Antibody substitutions against a Bacteroidales ribonuclease P protein

The target is the ribonuclease P protein component from a Bacteroidales bacterium.

Target sequence: MDFGFPKHEKVCFKKDIDALLESGDVVFRYPLRVLYRNNTGSECHRALFTVPKKSFKRAVVRNLLKRRMREAYRHLKHLLGGEPFCDLMFIYVAKEIKDYGSIFSKMGEILVKIAGSGTKGNDLPAADAAEVL

Starting antibody Fv, with heavy (HC) and light (LC) chains each numbered sequentially: VH: DVQLQESGPSLVKPSQTLSLTCSVTGDSISDGFWSWIRKFPGNRLEYMGFVFNEERPGYNPSLKSRISITRDTSKNQYYLDLNSVTTEDTATYYCANLDLDYWGQGTLVTVSA VL: DIVLTQSPATLSVTPGNSVSLSCRASQSISDDLHWYQQKSHESPRLLIKYASTRVSGIPSRFSGSGSGTDFTLSINSVETEDFGMYFCQQSKKTLKTFGGGTKLEIK

Modelled complex:
């Protein structure tokens, strides 16, 4: 299982971000809000992570929270399965700093819900070593 | 405790631009999504759109050609501009947060010659 | 667009009786359905989020159920303060939509 998060798995084009904002689907599990949509032209799921600047004025804190979200996603993204691939925008909405375990747990709930609603053409992949833990 | 308050004119002439301000206290508008909703005579609610921390808002497609939602974080205010109004734009206009659990009091805007 | 159809349009009830309000979605929205109350001259008030989760401070006589396309708001033993408009709202899409409303009025 690949836990990497390479550049081609990142949403970076303004056009794709605009599409998420205008027509995306939403999943909310405090402290995370996720916008997502199918991406029929991509070879993989792609993700973007945002932390509000006004809630966290220090860049080191924002980078910590982004890193926690990225790390959780890297380990849990397999829950999305294969096609159809989607673009995802993760938004941190809490005003306090949540620990990694809390973020990991909610990320898992979100990704399972996304896989079950609009991105699956088949059943989710069988559980693997990451899910057993 | 978040509070939102709409302000602006109560009467606008057809073909003009309807401009409203939402003043927010108890939270920063630079965090999250901030919405405009309207309620027509006859009790129909319409979600108009939102502004987010990014450069672009999200708009209801039926309004996309005439709507602009912007913000001024230094004043903790966000704005609705609706161009080329007709009498069918007469409604009570609300500002609200994204989850729609905090609403302003609403302001009635009548479009009339 | 996701269309939400509420029924009935008007529901007359004697205080103390129980009622159920229906909201039907044009496509599956999972549990991304919310219920609001709006009394005369007031802003909408969120009652139930995510189909069945009562918001803090909302009386226990309000409950929500359903998933997918069919949703119900139940009010056990209606009180006089409960009369007004009730709206459902979906958050499955970034473009939120509302039902047409049910007016709850005294019989």
């Amino acid at each position: 299982m690949d836990f990497g998060f390479p550049k081609h798995e990142k949403v970076c084009f303004k056009k794709d971000i605009d599409a998420l904002l205008e027509s995306g689907d939403v999943v909310f599990r405090y402290p995370l809000r996720v916008l997502y949509r199918n991406n029929t032209g991509s070879e993989c799921h792609r993700a973007l992570f945002t932390v509000p600047k006004k809630s966290f004025k220090r860049a080191v804190v924002r980078n910590l929270l982004k890193r926690r979200m990225r790390e959780a996603y890297r380990h849990l993204k397999h829950l999305l399965g294969g096609e159809p691939f989607c673009d995802l925008m993760f938004i941190y909405v809490a005003k306090e700093i949540k620990d990694y375990g809390s973020i990991f747990s909610k990320m898992g709930e979100i990704l399972v819900k996304i896989a079950g609603s609009g991105t699956k053409g088949n059943d989710l992949p069988a559980a693997d070593a990451a899910e057993v833990l | 405790d978040v509070q939102l308050q709409e302000s602006g004119p109560s009467l606008v002439k057809p073909s003009q631009t309807l401009s409203l301000t939402c003043s927010v206290t108890g939270d920063s508008i630079s965090d999250g999504f901030w919405s405009w909703i309207r309620k027509f005579p006859g009790n129909r609610l319409e979600y108009m759109g939102f502004v987010f921390n990014e450069e672009r808002p999200g708009y209801n497609p039926s309004l996309k050609s005439r709507i602009s939602i912007t913000r001024d974080t230094s004043k903790n205010q966000y704005y609705l501009d609706l161009n080329s109004v007709t009498t069918e734009d007469t409604a009570t206009y609300y500002c609200a947060n994204l989850d729609l659990d905090y609403w302003g009091q609403g302001t009635l805007v009548t479009v009339s010659a | 667009d996701i269309v939400l159809t509420q029924s009935p349009a008007t529901l007359s009830v004697t205080p103390g009786n129980s009622v159920s309000l229906s909201c039907r979605a044009s496509q599956s929205i999972s549990d991304d359905l919310h219920w609001y109350q709006q009394k005369s001259h007031e802003s909408p008030r969120l009652l139930i989020k995510y189909a069945s989760t009562r918001v803090s401070g909302i009386p226990s006589r309000f409950s929500g159920s359903g998933s997918g396309t069919d949703f119900t708001l139940s009010i056990n033993s209606v009180e006089t303060e409960d009369f007004g408009m009730y709206f459902c709202q979906q958050s499955k899409k970034t473009l939120k939509t509302f039902g047409g409303g049910t007016k709850l009025e005294i019989k």

All structures and binding effects described here are computed, not measured.

The first candidate combines HC D99N with LC D31S. Both aspartates form salt bridges, HC D99 with target R33 and LC D31 with target K113. The pair is predicted to be strongly deleterious, so the starting design remains the incumbent, the best design so far. No reliable pose emerges. Removing the charge partners of basic target residues is a plausible cause, though the effects of the two substitutions cannot be separated.

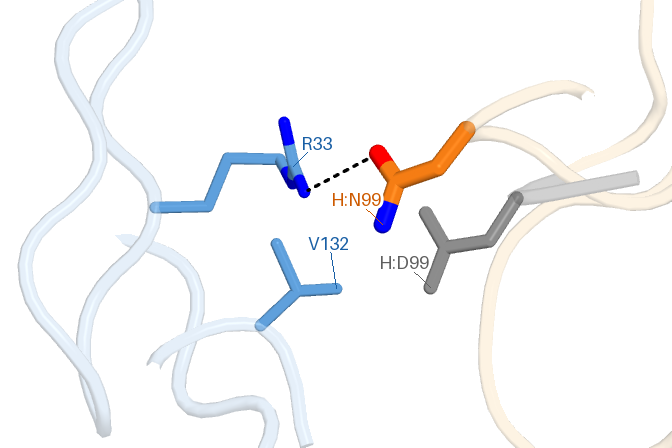
HC D99N near target R33 and V132, with the old side chain gray, the new one orange and target residues blue. Only one of the repeated predictions is pictured each time, with dashes for its possible hydrogen bonds; the discussion ignores those that don't recur across predictions.

Next, HC D99Y alone replaces the partner of target R33 with tyrosine. This is computed to be highly unfavorable, and the complex cannot be modelled with confidence. Tyrosine and asparagine differ in size but both lack the negative charge, which suggests that the carboxylate matters here.

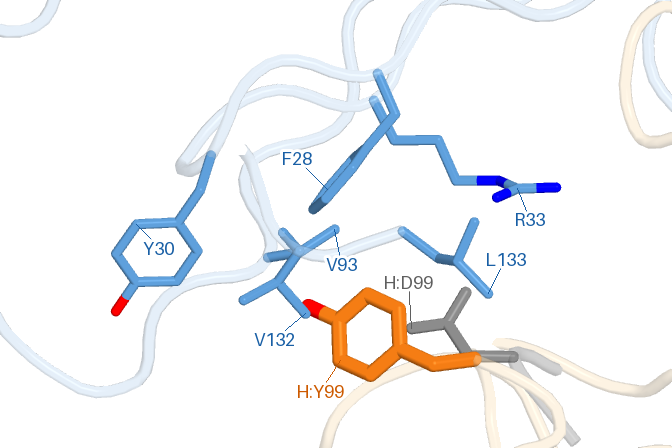
HC D99Y with target F28, Y30, R33 and V93.

HC R56F changes a CDR-H2 arginine that lies against target K14, placing like charges close together. The substitution is predicted to be deleterious and is dropped. Without a dependable pose the reason is unclear, but removing an apparent repulsion does not guarantee a gain.

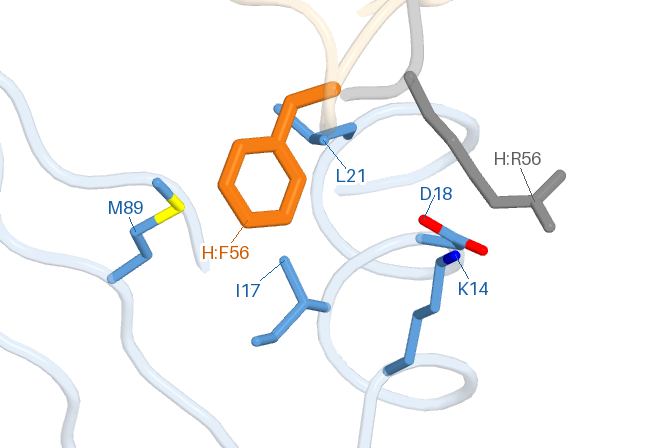
HC R56F overlaid on the incumbent's pose, with target K14, I17, D18 and L21.

The following candidate pairs HC E55A with LC K92V. HC E55 only grazes target K14, while LC K92 hydrogen bonds to target Y36 and, backbone to backbone, to target V26. Together they are computed to be very unfavorable, and no credible pose is found. The lysine's more substantial contacts make its loss the likelier cause, but neither substitution is tested alone.

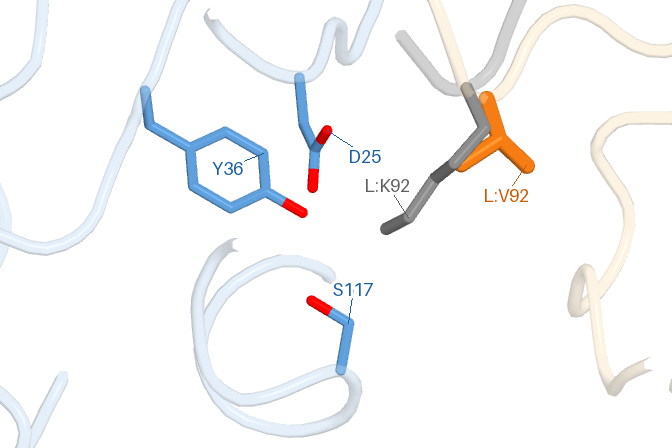
LC K92V beside target D25 and Y36.

LC T94V swaps a hydroxyl for a methyl group in CDR-L3. The threonine hydrogen bonds to the backbone of target L21, E22 and G24, and rests against L21, G24 and L35. The substitution is predicted to be strongly beneficial, and this candidate becomes the incumbent. Valine gives up the bonds to L21 and E22, keeps the backbone bond to G24, and nestles among L21, V26 and L35. These greasy neighbors probably suit a methyl better than a hydroxyl, which must shed water to be buried.

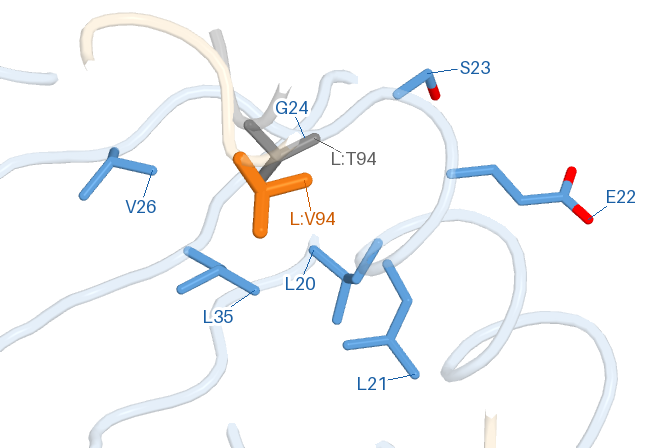
LC T94V among target L21, E22, G24, V26 and L35.

On this background come HC S30E and LC S91R. In the incumbent, HC S30 has no consistent target contact and LC S91 just brushes target V26. The combination is computed to be favorable, and both are carried forward. HC E30 now leans on target K53, while LC R91 remains marginal to V26. Elsewhere, HC S28 gains packing and a backbone hydrogen bond with target K54, and LC V94 settles against target G24. An acid plausibly suits this lysine-rich patch, although it forms no salt bridge and the credit belongs to the pair.

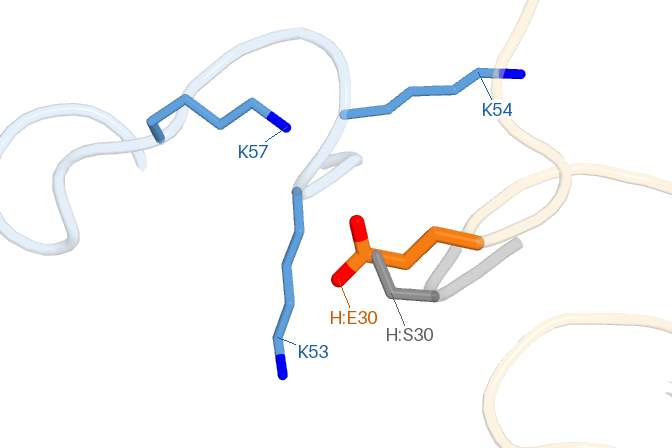
HC S30E near target K53, K54 and K57.

HC D27E and HC F52W each enlarge a contact residue. HC D27 forms a salt bridge with target K54, and HC F52 sits on target L21, M89 and I91. A large deleterious effect is predicted, and the incumbent stands. Glutamate preserves the bridge, but tryptophan loses I91. HC E30 also leaves target K53, and HC D31 loses a backbone hydrogen bond with K54. The larger ring may fit poorly and displace CDR-H1, though the longer acid could contribute too.

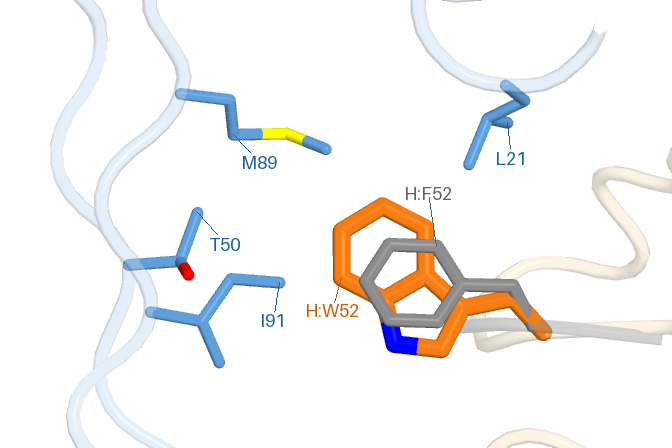
HC F52W with target L21, M89 and I91.

Another candidate joins LC S28N to LC K92A. The serine makes no lasting contact, whereas the lysine now lies along target D25 and forms a salt bridge with it, alongside its backbone bond to V26. This pair is computed to be strongly unfavorable. LC N28 finds no steady partner, and LC A92 keeps only the backbone bond. Losing the D25 interaction is the likely cost, consistent with the earlier candidate carrying LC K92V, although both include a second substitution.

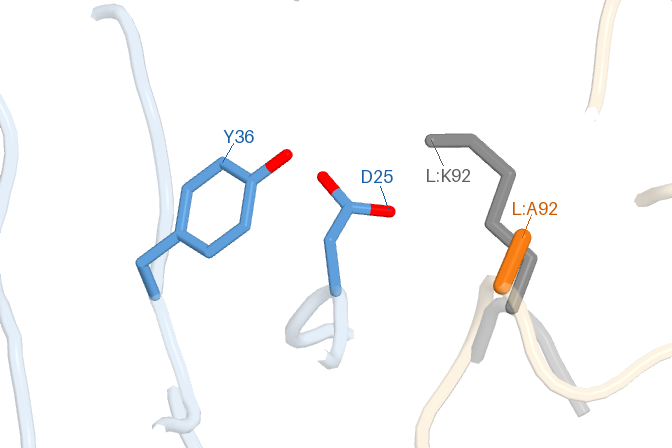
LC K92A beside target D25 and Y36.

LC S30D places an acid where serine hydrogen bonds to target K113. It is predicted to be neutral and is not kept. The aspartate touches K113 and forms a salt bridge with it. The added attraction may simply be offset by the cost of stripping water from the charges.

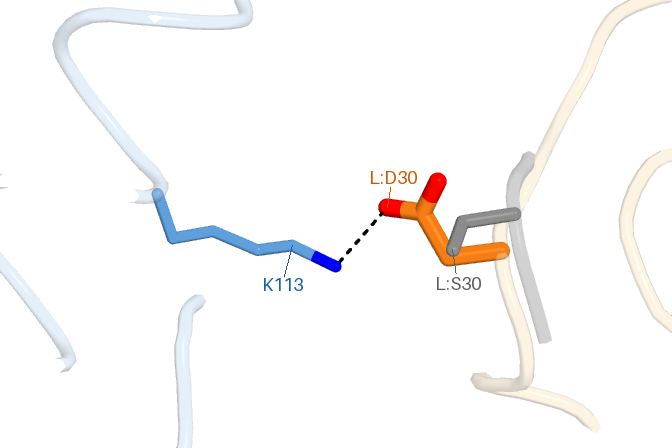
LC S30D next to target K113.

HC S28R is then combined with HC R56F. HC S28 contacts target K54, including through its backbone. In the current incumbent, HC R56 is still near target K14, but it lies across I17 and L21 and forms a salt bridge with D18. The result is computed to be very unfavorable, with no trustworthy pose. Phenylalanine cannot pair with D18, and a new arginine beside K54 may be repelled, so either could contribute.

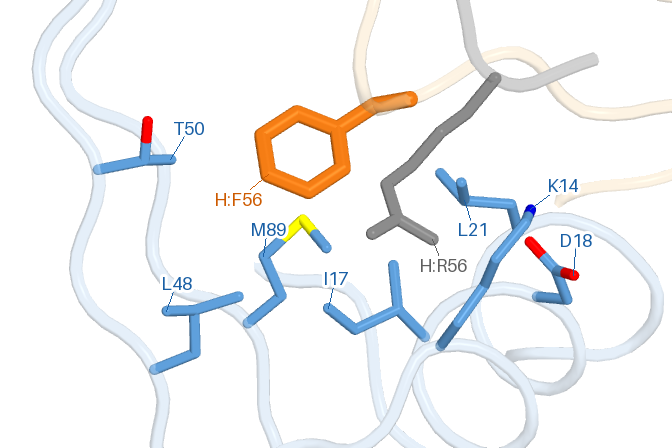
HC R56F with target K14, I17, D18 and L21.

LC K93Y replaces the neighboring partner of LC K92, a lysine that also packs against target D25 and forms a salt bridge with it. On its own, this substitution is predicted to be severely deleterious. The pose becomes uncertain, probably because tyrosine adds bulk while removing the positive charge that complements D25.

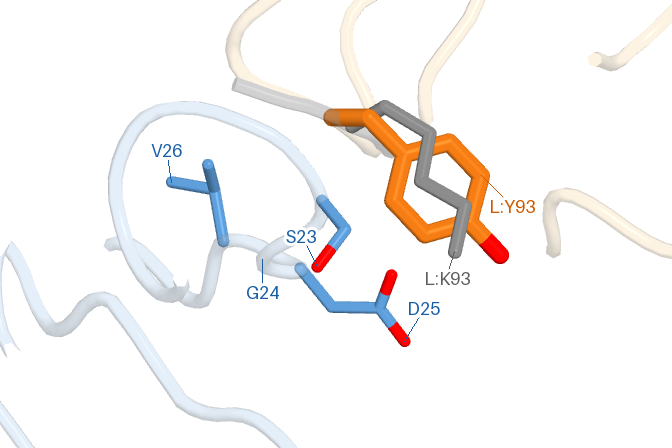
LC K93Y overlaid on the incumbent's pose, with target S23, G24, D25 and V26.

HC F52E puts a carboxylate in place of the ring that covers target L21, M89 and I91. The computed effect is highly unfavorable. Glutamate hardly reaches L21 and leaves the other two. CDR-H1 contacts shift as well: HC E30 moves from target K53 to K54 and HC D31 gains a hydrogen bond to target S55, but the HC D27 salt bridge and HC S28 backbone bond with K54 disappear. Taken with the tryptophan candidate, this suggests that the patch needs a nonpolar side chain of about phenylalanine's size.

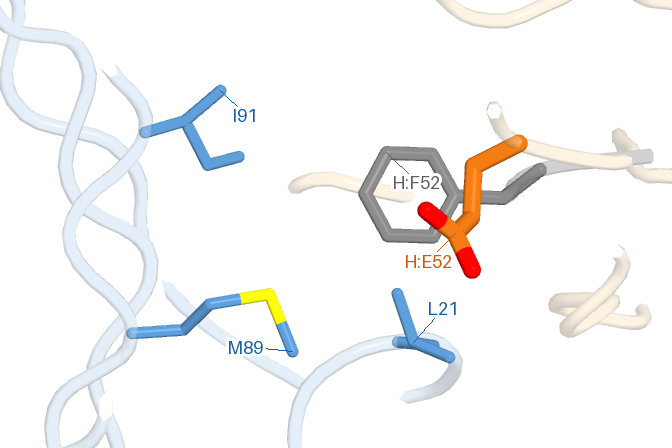
HC F52E facing target L21, M89 and I91.

HC R56Q comes with LC K96L. The arginine engages target I17, D18 and L21, while LC K96 scarcely meets target V26. The pair is predicted to be strongly deleterious, and no convincing pose results. Glutamine, like phenylalanine, lacks a charge for D18, which may explain the loss, though the LC substitution could share responsibility.

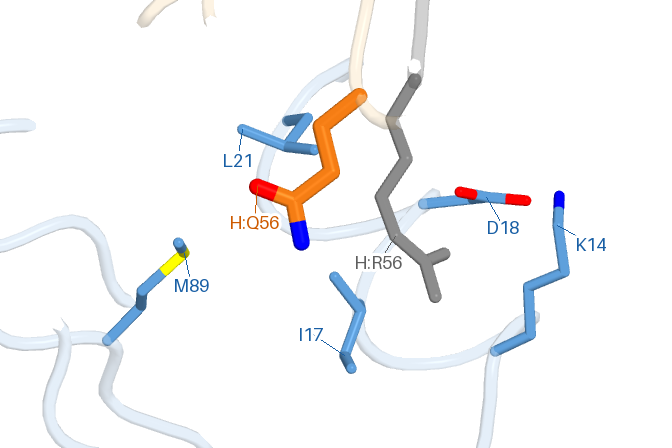
HC R56Q with target K14, I17, D18 and L21.

HC E54D and HC L100E alter positions in CDR-H2 and CDR-H3 that have no regular contact with the target. Together they are computed to be favorable, and the candidate takes over as incumbent. Neither new residue makes a steady contact, so the interface does not explain the gain. Changes in loop shape or overall charge are possibilities.

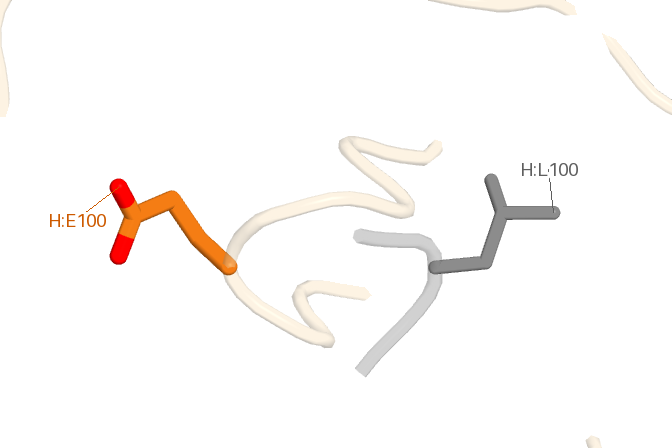
HC L100E with the earlier binder overlaid on the new pose, and no target residue close enough to draw.

That candidate is the best overall. It carries HC S30E, E54D and L100E with LC S91R and T94V, has a confidently modelled interface, and is predicted to be far more favorable than the start.

Final sequence: VH: DVQLQESGPSLVKPSQTLSLTCSVTGDSIEDGFWSWIRKFPGNRLEYMGFVFNDERPGYNPSLKSRISITRDTSKNQYYLDLNSVTTEDTATYYCANLDEDYWGQGTLVTVSA VL: DIVLTQSPATLSVTPGNSVSLSCRASQSISDDLHWYQQKSHESPRLLIKYASTRVSGIPSRFSGSGSGTDFTLSINSVETEDFGMYFCQQRKKVLKTFGGGTKLEIK

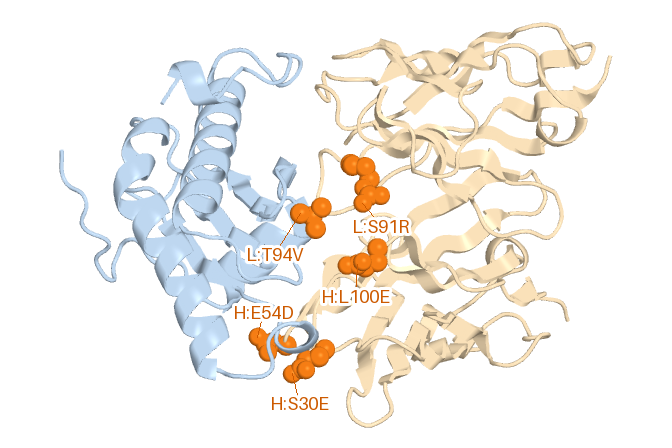
The final complex, with the target pale blue, the binder pale orange and side chains that differ from the start as orange spheres.

For this target, the predictions favor a nonpolar center with matched charges around it. The center is target L21 and its neighbors. Valine at LC 94 fits L21, V26 and L35 while its backbone bonds to G24, phenylalanine at HC 52 covers L21, M89 and I91, and HC F33 and F50 also rest on L21.

Around that center, the predictions favor aspartate at HC 99 for target R33, lysines at LC 92 and 93 for target D25, and arginine at HC 56 for target D18. The evidence for LC 92 comes only from paired substitutions. An acidic CDR-H1, with HC D27, E30 and D31, appears to suit target K53 and K54, while serine and aspartate at LC 30 are predicted to serve target K113 about equally.

The predictions argue against removing these charge partners, even one that seems to sit near a like charge, and against returning to threonine at LC 94. They also disfavor an acid at HC 52 and, less certainly, a larger ring there.